User: Which surface does this nanobody cover on its target, a helix-turn-helix protein from Pedobacter africanus?

Target: MRIVLTQIENTYDLELMEQQFYTELGIAIRSHRRSKNLSQDYMAKKLNISQTAYSKIEAGKSGFSAFRLRHIFKLLGIDPRIIIAPILEG

Starting nanobody: QVQLVESGGGLVQAGDSLRLSCAASGRTESVAVMGWFRQAPGKERERVASIGGISGNTDYADSVKGRFTISRDNAKRTLYLQMNTLKPEDTAVYYCAALDIDRRFYWGQGTQVTVSS

Structure prediction before any mutation:
Amino acid sequence: MRIVLTQIENTYDLELMEQQFYTELGIAIRSHRRSKNLSQDYMAKKLNISQTAYSKIEAGKSGFSAFRLRHIFKLLGIDPRIIIAPILEG
Amino acid sequence: QVQLVESGGGLVQAGDSLRLSCAASGRTESVAVMGWFRQAPGKERERVASIGGISGNTDYADSVKGRFTISRDNAKRTLYLQMNTLKPEDTAVYYCAALDIDRRFYWGQGTQVTVSS
Repeated sequence: MRIVLTQIENTYDLELMEQQFYTELGIAIRSHRRSKNLSQDYMAKKLNISQTAYSKIEAGKSGFSAFRLRHIFKLLGIDPRIIIAPILEG
Repeated sequence: QVQLVESGGGLVQAGDSLRLSCAASGRTESVAVMGWFRQAPGKERERVASIGGISGNTDYADSVKGRFTISRDNAKRTLYLQMNTLKPEDTAVYYCAALDIDRRFYWGQGTQVTVSS
């Protein structure tokens, strides 16, 4: 059971925080890509999407599936536990 | 997964301040965004404030901007909502929320804030 379904069906709540979620992950993805000296075009080709579509992901202007996110993390060698630890770890 | 427990609610008078706390436990390192929501009687739950896990960027609902401040203490795994200049229309149950990297939402059970005139 996903927690979003237990108390309140409020898609507006989901949309507000999901917009911020995409922005947060876009920032992290861009930072890691740049640290590895990879182009957006390289990433787009590996993901089989246009460079414009990839650029929107990094800008937080396009949603993406959990599968695509994990593919990006694999390409960039990102450990998800490290990328988001700062908000809740000392 | 992620457990969230709010505290700090209560009955106060208009103009007072109150600080809410949200203690997070479990798999907290996967949380990408945290926030505060509220639900007044007969109304839908609305976002009050949120904070990004990577950037630390904050965002506020217009109705609370300038009066409420969201913040965090990473060492304590605690999210805060400082509520100043409280108004009767701020009366609601306040919920802590977290959105993890798998896009799962987690909610606390809520804490009541009542503002009398």

Advisor: It covers a helical face running from target D13 to A28, along with residues nearer both ends of the chain. That face mixes hydrophobic and aromatic side chains (L14, M17, F21, Y22, L25) with polar ones (D13, E18, Q20, E24). All three of the nanobody's CDR loops and part of its framework reach the target. Numbering is sequential along each chain, with no antibody scheme applied. The structures, and every verdict on whether a mutation helps, hurts or leaves binding alone, are computed rather than measured.

User: What does I51F do in the binder's CDR2?

Advisor: Predicted binding is stronger, and this candidate becomes the parent sequence. Isoleucine and phenylalanine both only graze target Q20, so direct contact does not explain the gain. Elsewhere, binder F105 and W107 pick up target E18 and L14 respectively, while binder R45 leaves target I8. The effect may be indirect.

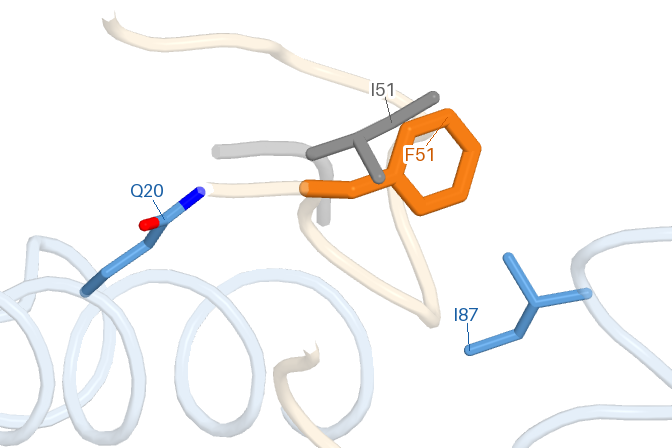
I51F near target Q20 and I87, with the old side chain gray, the new one orange and target residues blue. Dashes in these pictures mark polar contacts in a single prediction; the text goes by what most predictions agree on, which may be fewer bonds.

User: What about S55Y in CDR2 with I101L and F105Y in CDR3?

Advisor: Predicted affinity decreases sharply, and no reliable bound arrangement emerges. In the parent sequence, S55 hydrogen-bonds to target E24, I101 rests against target L25, F73 and P80, and F105 covers target L14, M17 and E18. With all three sites changed together, no single mutation can be blamed.

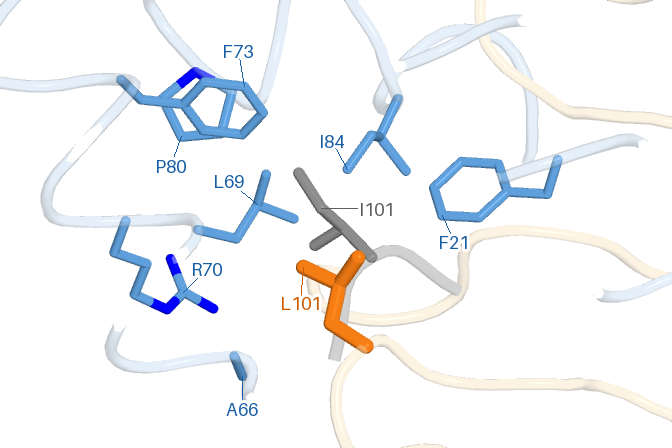
I101L amid target F21, L69, F73 and P80.

User: And I54G alone, in CDR2?

Advisor: This candidate is a far poorer predicted binder. I54 lies against target E24, L25, A28 and I87 and makes a backbone hydrogen bond to E24. Glycine merely brushes target E24 and I83. Removing the side chain probably uncovers a hydrophobic patch and loosens the loop, which new contacts elsewhere with target I87 and L88 do not offset.

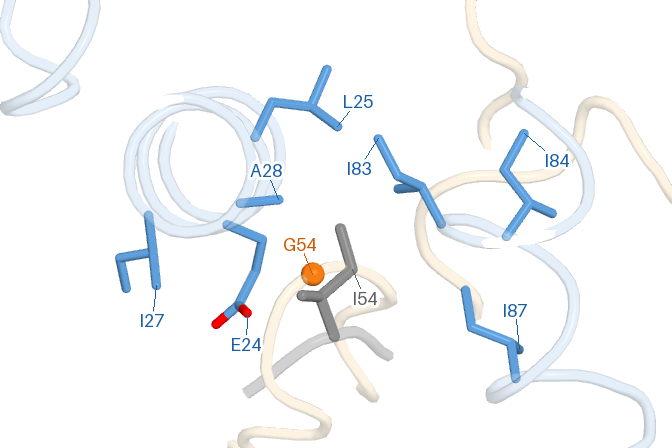
I54G beside target E24, L25, A28 and I87.

User: How do L99F, D100L and I101V fare together in CDR3?

Advisor: They are expected to reduce affinity. F99 keeps target E18 and F21 but loses M17, the shorter V101 trades target F73 and P80 for I84, and position 100 stays peripheral. The binder shifts, and its R103 exchanges a hydrogen bond to target Y22 for one to the F64 backbone. Poorer hydrophobic fit is plausible, though the mutations cannot be separated.

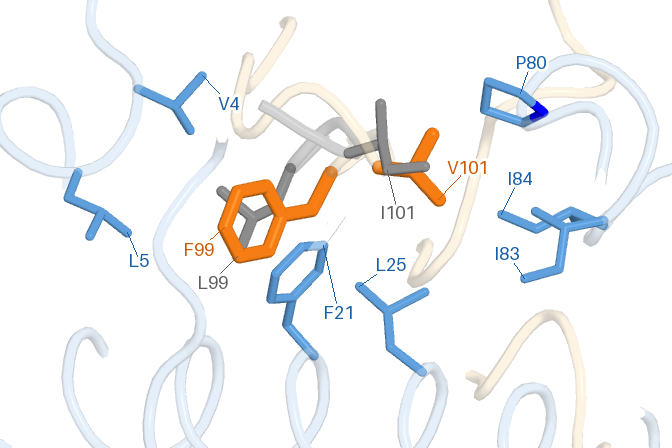
I101V and L99F near target F21, L25, P80 and I84.

User: What if the only mutation is D100G?

Advisor: Predicted binding is about the same, so the parent sequence stays. Either residue hardly reaches target F21. Binder R103 gains hydrogen bonds to the backbone of target F64 and S65 and contact with A66, while binder I101 loses target P80. The loop seems to rearrange without net benefit.

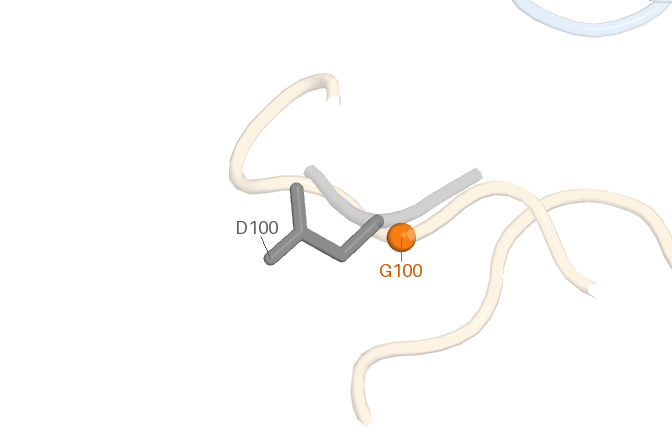
D100G, with no target residue close enough to be drawn.

User: Does S30T in CDR1 matter?

Advisor: Predicted affinity is essentially unchanged, and the mutation is not kept. Both side chains only skim target I84, so the extra methyl has little to meet. The binder shifts, its I101 gaining target I84 as its I54 loses target I87.

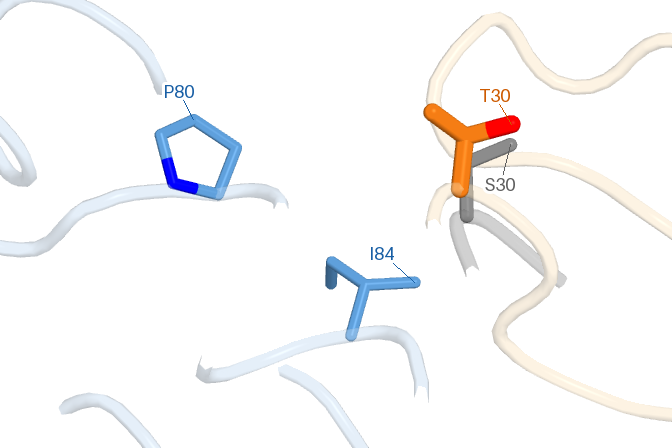
S30T near target P80 and I84.

User: What happens with N57Y in CDR2?

Advisor: The candidate is predicted to bind more weakly. Both residues make a backbone hydrogen bond to target Q20, and the ring adds no new packing. The contacts leave the decline unexplained.

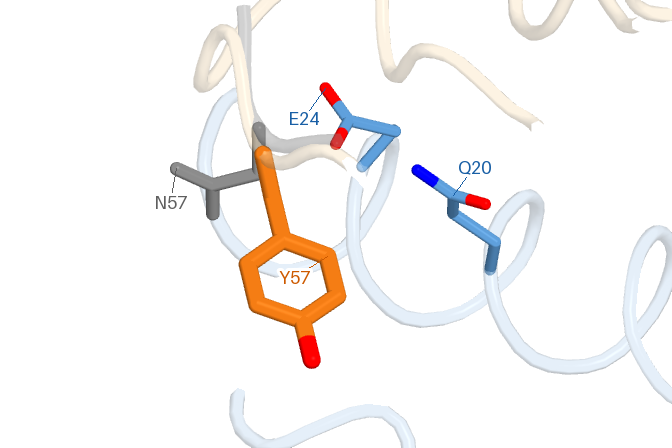
N57Y beside target Q20 and E24.

User: And V33Y in CDR1?

Advisor: Predicted binding is much weaker, and the nanobody cannot be placed with confidence. V33 nestles against target M17, Q20 and F21, in the middle of the helical face. Tyrosine is probably too large for that space.

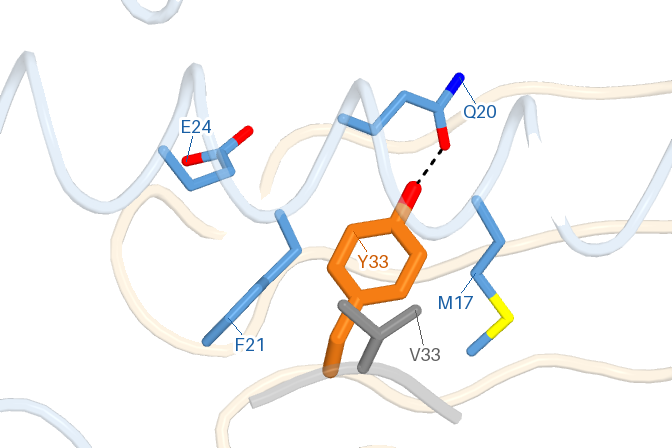
V33Y with target M17, Q20, F21 and E24.

User: What about R27Y, G52K and D102G, one in each CDR?

Advisor: This combination is expected to reduce affinity greatly, with no trustworthy model of the complex. In the parent sequence, R27 sits near the like-charged target R81, G52 grazes target Q20 and E24, and D102 grazes target R70. Lysine might crowd the helix where glycine fits, but its effect is not isolated.

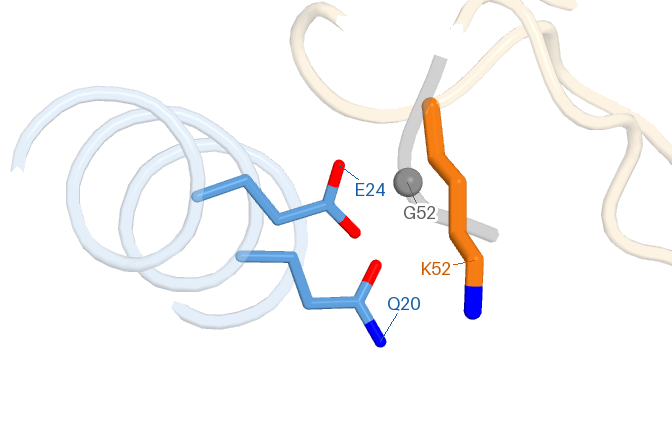
G52K next to target Q20 and E24.

User: How about A32N in CDR1 with A98Y and R103Y in CDR3?

Advisor: Predicted affinity decreases. N32 loses alanine's packing against target F21, and position 98 remains only marginally near target M17. Y103 still meets target F21 and Y22 but lacks arginine's hydrogen bond to Y22. The binder shifts, its V31 taking over packing on target E24 and L25 from its I54. A polar residue at 32 may suit this hydrophobic spot poorly, though any of the three could contribute.

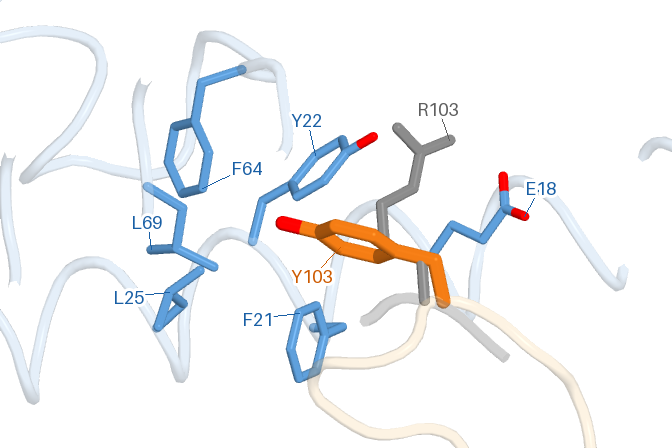
R103Y near target E18, F21, Y22 and F64.

User: And E29I in CDR1 with I54F and S55L in CDR2?

Advisor: That makes a poorer predicted binder. Position 29 stays at the rim. F54 spreads onto target F21, I83 and I84 but leaves A28 and I87, while L55 meets target E24 and I27 without serine's side-chain hydrogen bond. As the binder shifts, its I101 loses target F73 and P80, and its R103 loses target F21. Extra bulk in CDR2 may come at the expense of CDR3.

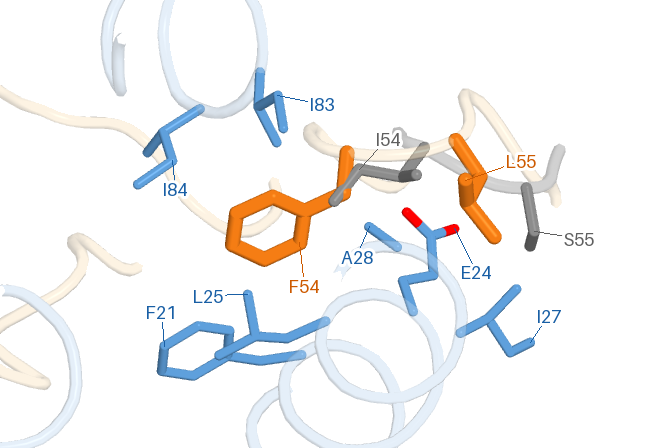
I54F and S55L beside target F21, E24, L25 and I27.

User: What does R103L do by itself?

Advisor: Predicted binding is weaker. Leucine preserves the packing against target F21 and Y22 but cannot make arginine's hydrogen bond to Y22. Contacts around target I87 and L88 also change. This suggests that binder position 103 benefits from a side chain that both packs and hydrogen-bonds.

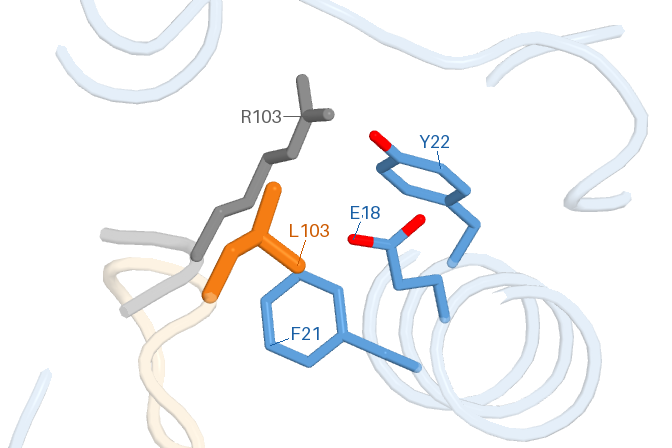
R103L with target E18, F21 and Y22.

User: What about I54A and G56T in CDR2, plus F105M in CDR3?

Advisor: They are expected to reduce affinity. A54 holds target E24 but loses L25, A28 and I87, T56 stays marginal, and M105 exchanges target E18 for D13. The binder shifts, its framework F37 losing target L14 and its R47 losing target D13. The result fits the cost of trimming I54 to glycine, although the other mutations may share responsibility.

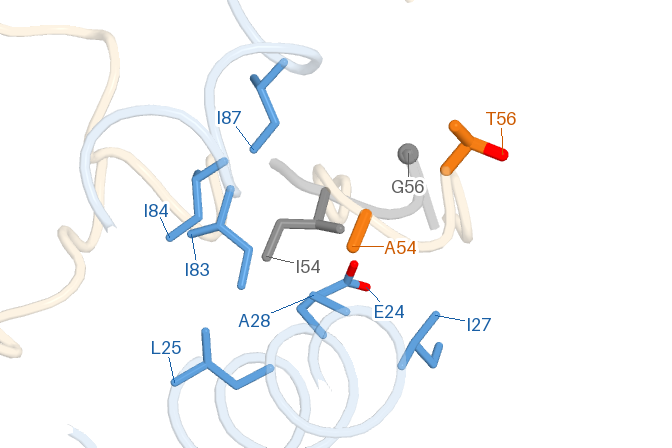
I54A and G56T near target E24, L25, A28 and I87.

User: How does CDR2 respond to F51I, G53L and N57K?

Advisor: Predicted affinity holds roughly level, and the parent sequence keeps F51. L53 adds contact with target I87, K57 preserves the backbone hydrogen bond to target Q20, and position 51 still scarcely reaches that glutamine. The other two mutations may offset the return to isoleucine.

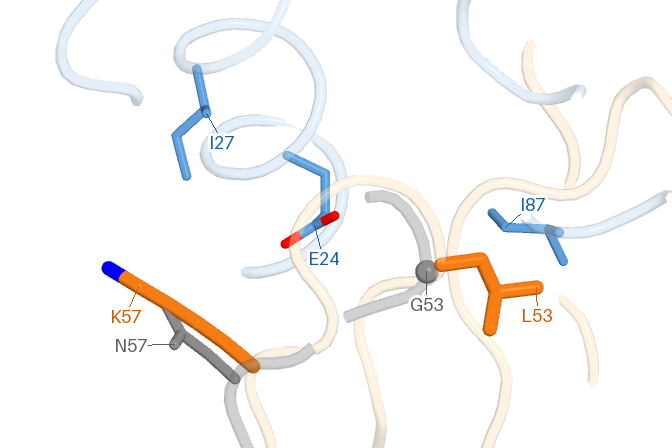
G53L and N57K with target E24, I27 and I87.

User: And I54L?

Advisor: This candidate is predicted to bind more weakly. Leucine retains target E24 and A28 but gives up L25 and I87 for P86, and binder F105 loses target E18. Since the two side chains are isomers, shape appears to matter here as well as hydrophobicity.

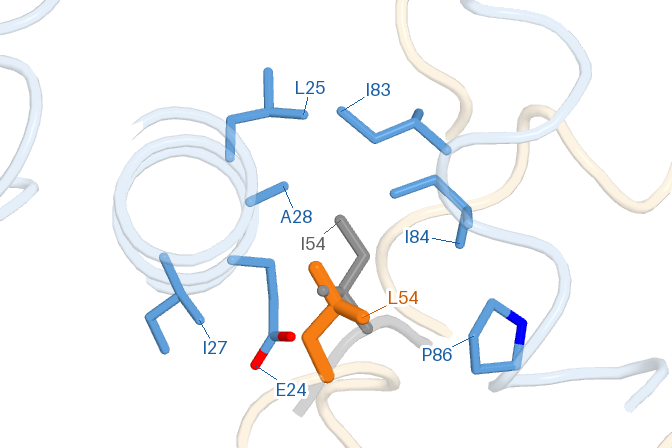
I54L beside target E24, L25, A28 and P86.

User: What about A32V in CDR1 with R103Y and F105Y in CDR3?

Advisor: Predicted affinity increases, and all three join I51F in the parent sequence. V32 extends from target F21 to E24 and L25. Y103 keeps target F21 and Y22, with its hydrogen bond now going to E18 instead of Y22. Y105 loses target M17 but retains L14 and E18, and also hydrogen-bonds to that glutamate.

Valine plausibly fills more space, while the tyrosines pair ring packing with hydroxyls suited to a carboxylate. None earns the credit alone, and both tyrosines also appear in poorer predicted binders, so a combination's result need not apply to each member.

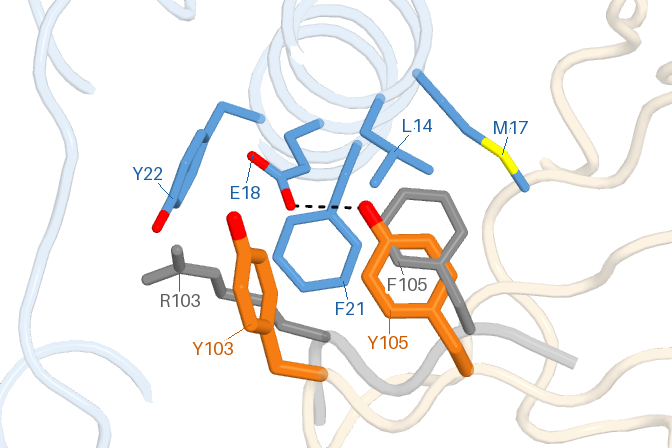
R103Y and F105Y along target L14, M17, E18, F21 and Y22.

User: What does D100G do in this parent sequence?

Advisor: Here it is expected to enhance affinity, and it is carried forward. Position 100 still only grazes target F21. However, binder Y103 leaves target E18, settles against F64 and hydrogen-bonds to the backbone of F64 and S65, while binder I101 loses target L25. Glycine's flexibility probably lets CDR3 seat the ring there. The same mutation is neutral in the earlier parent sequence with R103, so its value depends on context.

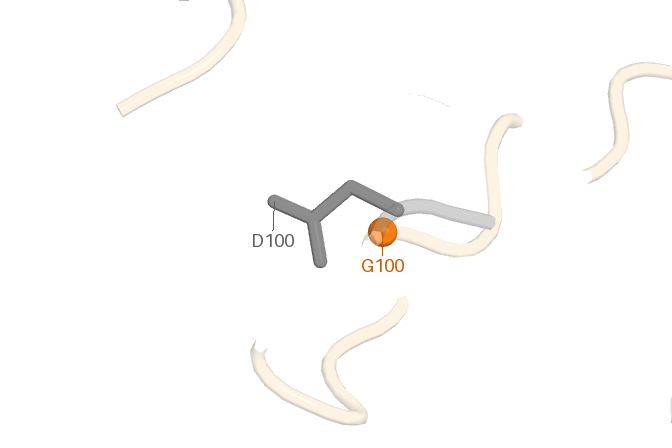
D100G, with no target residue near enough to show.

User: And G53A in CDR2?

Advisor: Predicted binding stays much the same, so glycine remains. Alanine loses the backbone hydrogen bond to target E24 and only skims E24 and I87 as the binder shifts. That bond appears dispensable.

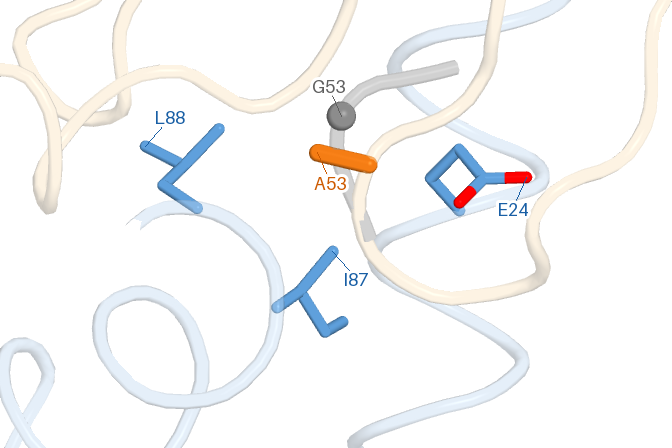
G53A near target E24, I87 and L88.

User: What happens with Y103P in CDR3?

Advisor: The candidate is a poorer predicted binder. Y103 contacts target F21, Y22, F64, S65, A66 and L69, whereas proline reaches only target I3, and binder I101 also loses target L69. Proline lacks both the aromatic ring and the hydroxyl, and may constrain the loop as well.

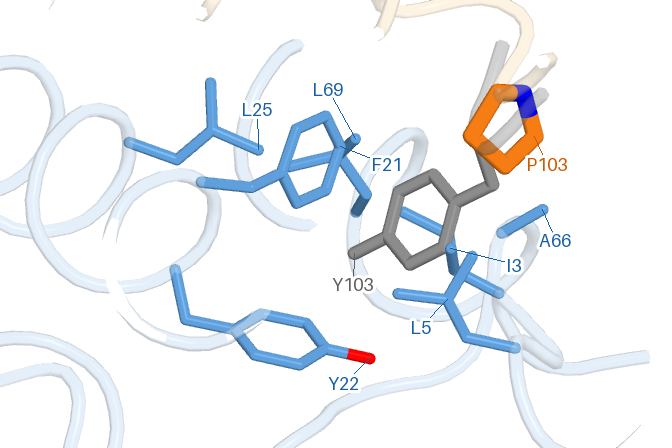
Y103P among target I3, F21, Y22, A66 and L69.

User: Which design is best overall?

Advisor: The one carrying A32V, I51F, D100G, R103Y and F105Y. It is predicted to bind far more tightly than the starting nanobody, and its interface is modelled with confidence.

Final nanobody: QVQLVESGGGLVQAGDSLRLSCAASGRTESVVVMGWFRQAPGKERERVASFGGISGNTDYADSVKGRFTISRDNAKRTLYLQMNTLKPEDTAVYYCAALGIDYRYYWGQGTQVTVSS

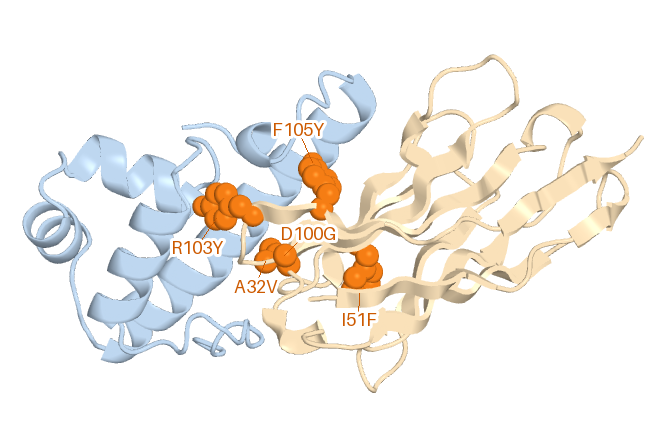
The whole final complex, with the target pale blue, the binder pale orange and side chains that differ from the start as orange spheres.

User: What does this target want from a binder?

Advisor: The predictions favor compact hydrophobic side chains around target F21, supplied by binder V32, V33 and L99, with binder I101 against target L69 and F73. In CDR2 they favor isoleucine at 54, against target E24 and A28, while the binder's small polar S50 and S55 hydrogen-bond to target Q20 and E24 respectively. Framework F37, R45 and R47 cover the helix around target D13.

In CDR3 they favor side chains that both pack and hydrogen-bond: Y105 at target L14 and E18, and Y103 bridging target F21 and Y22 to the backbone of F64 and S65. Binder F51 and G100 seem to help indirectly, the glycine only once V32 and the tyrosines are present.

The predictions argue against a bulky ring at binder position 33, shrinking or reshaping I54, tyrosine at 57, and leucine or proline at 103.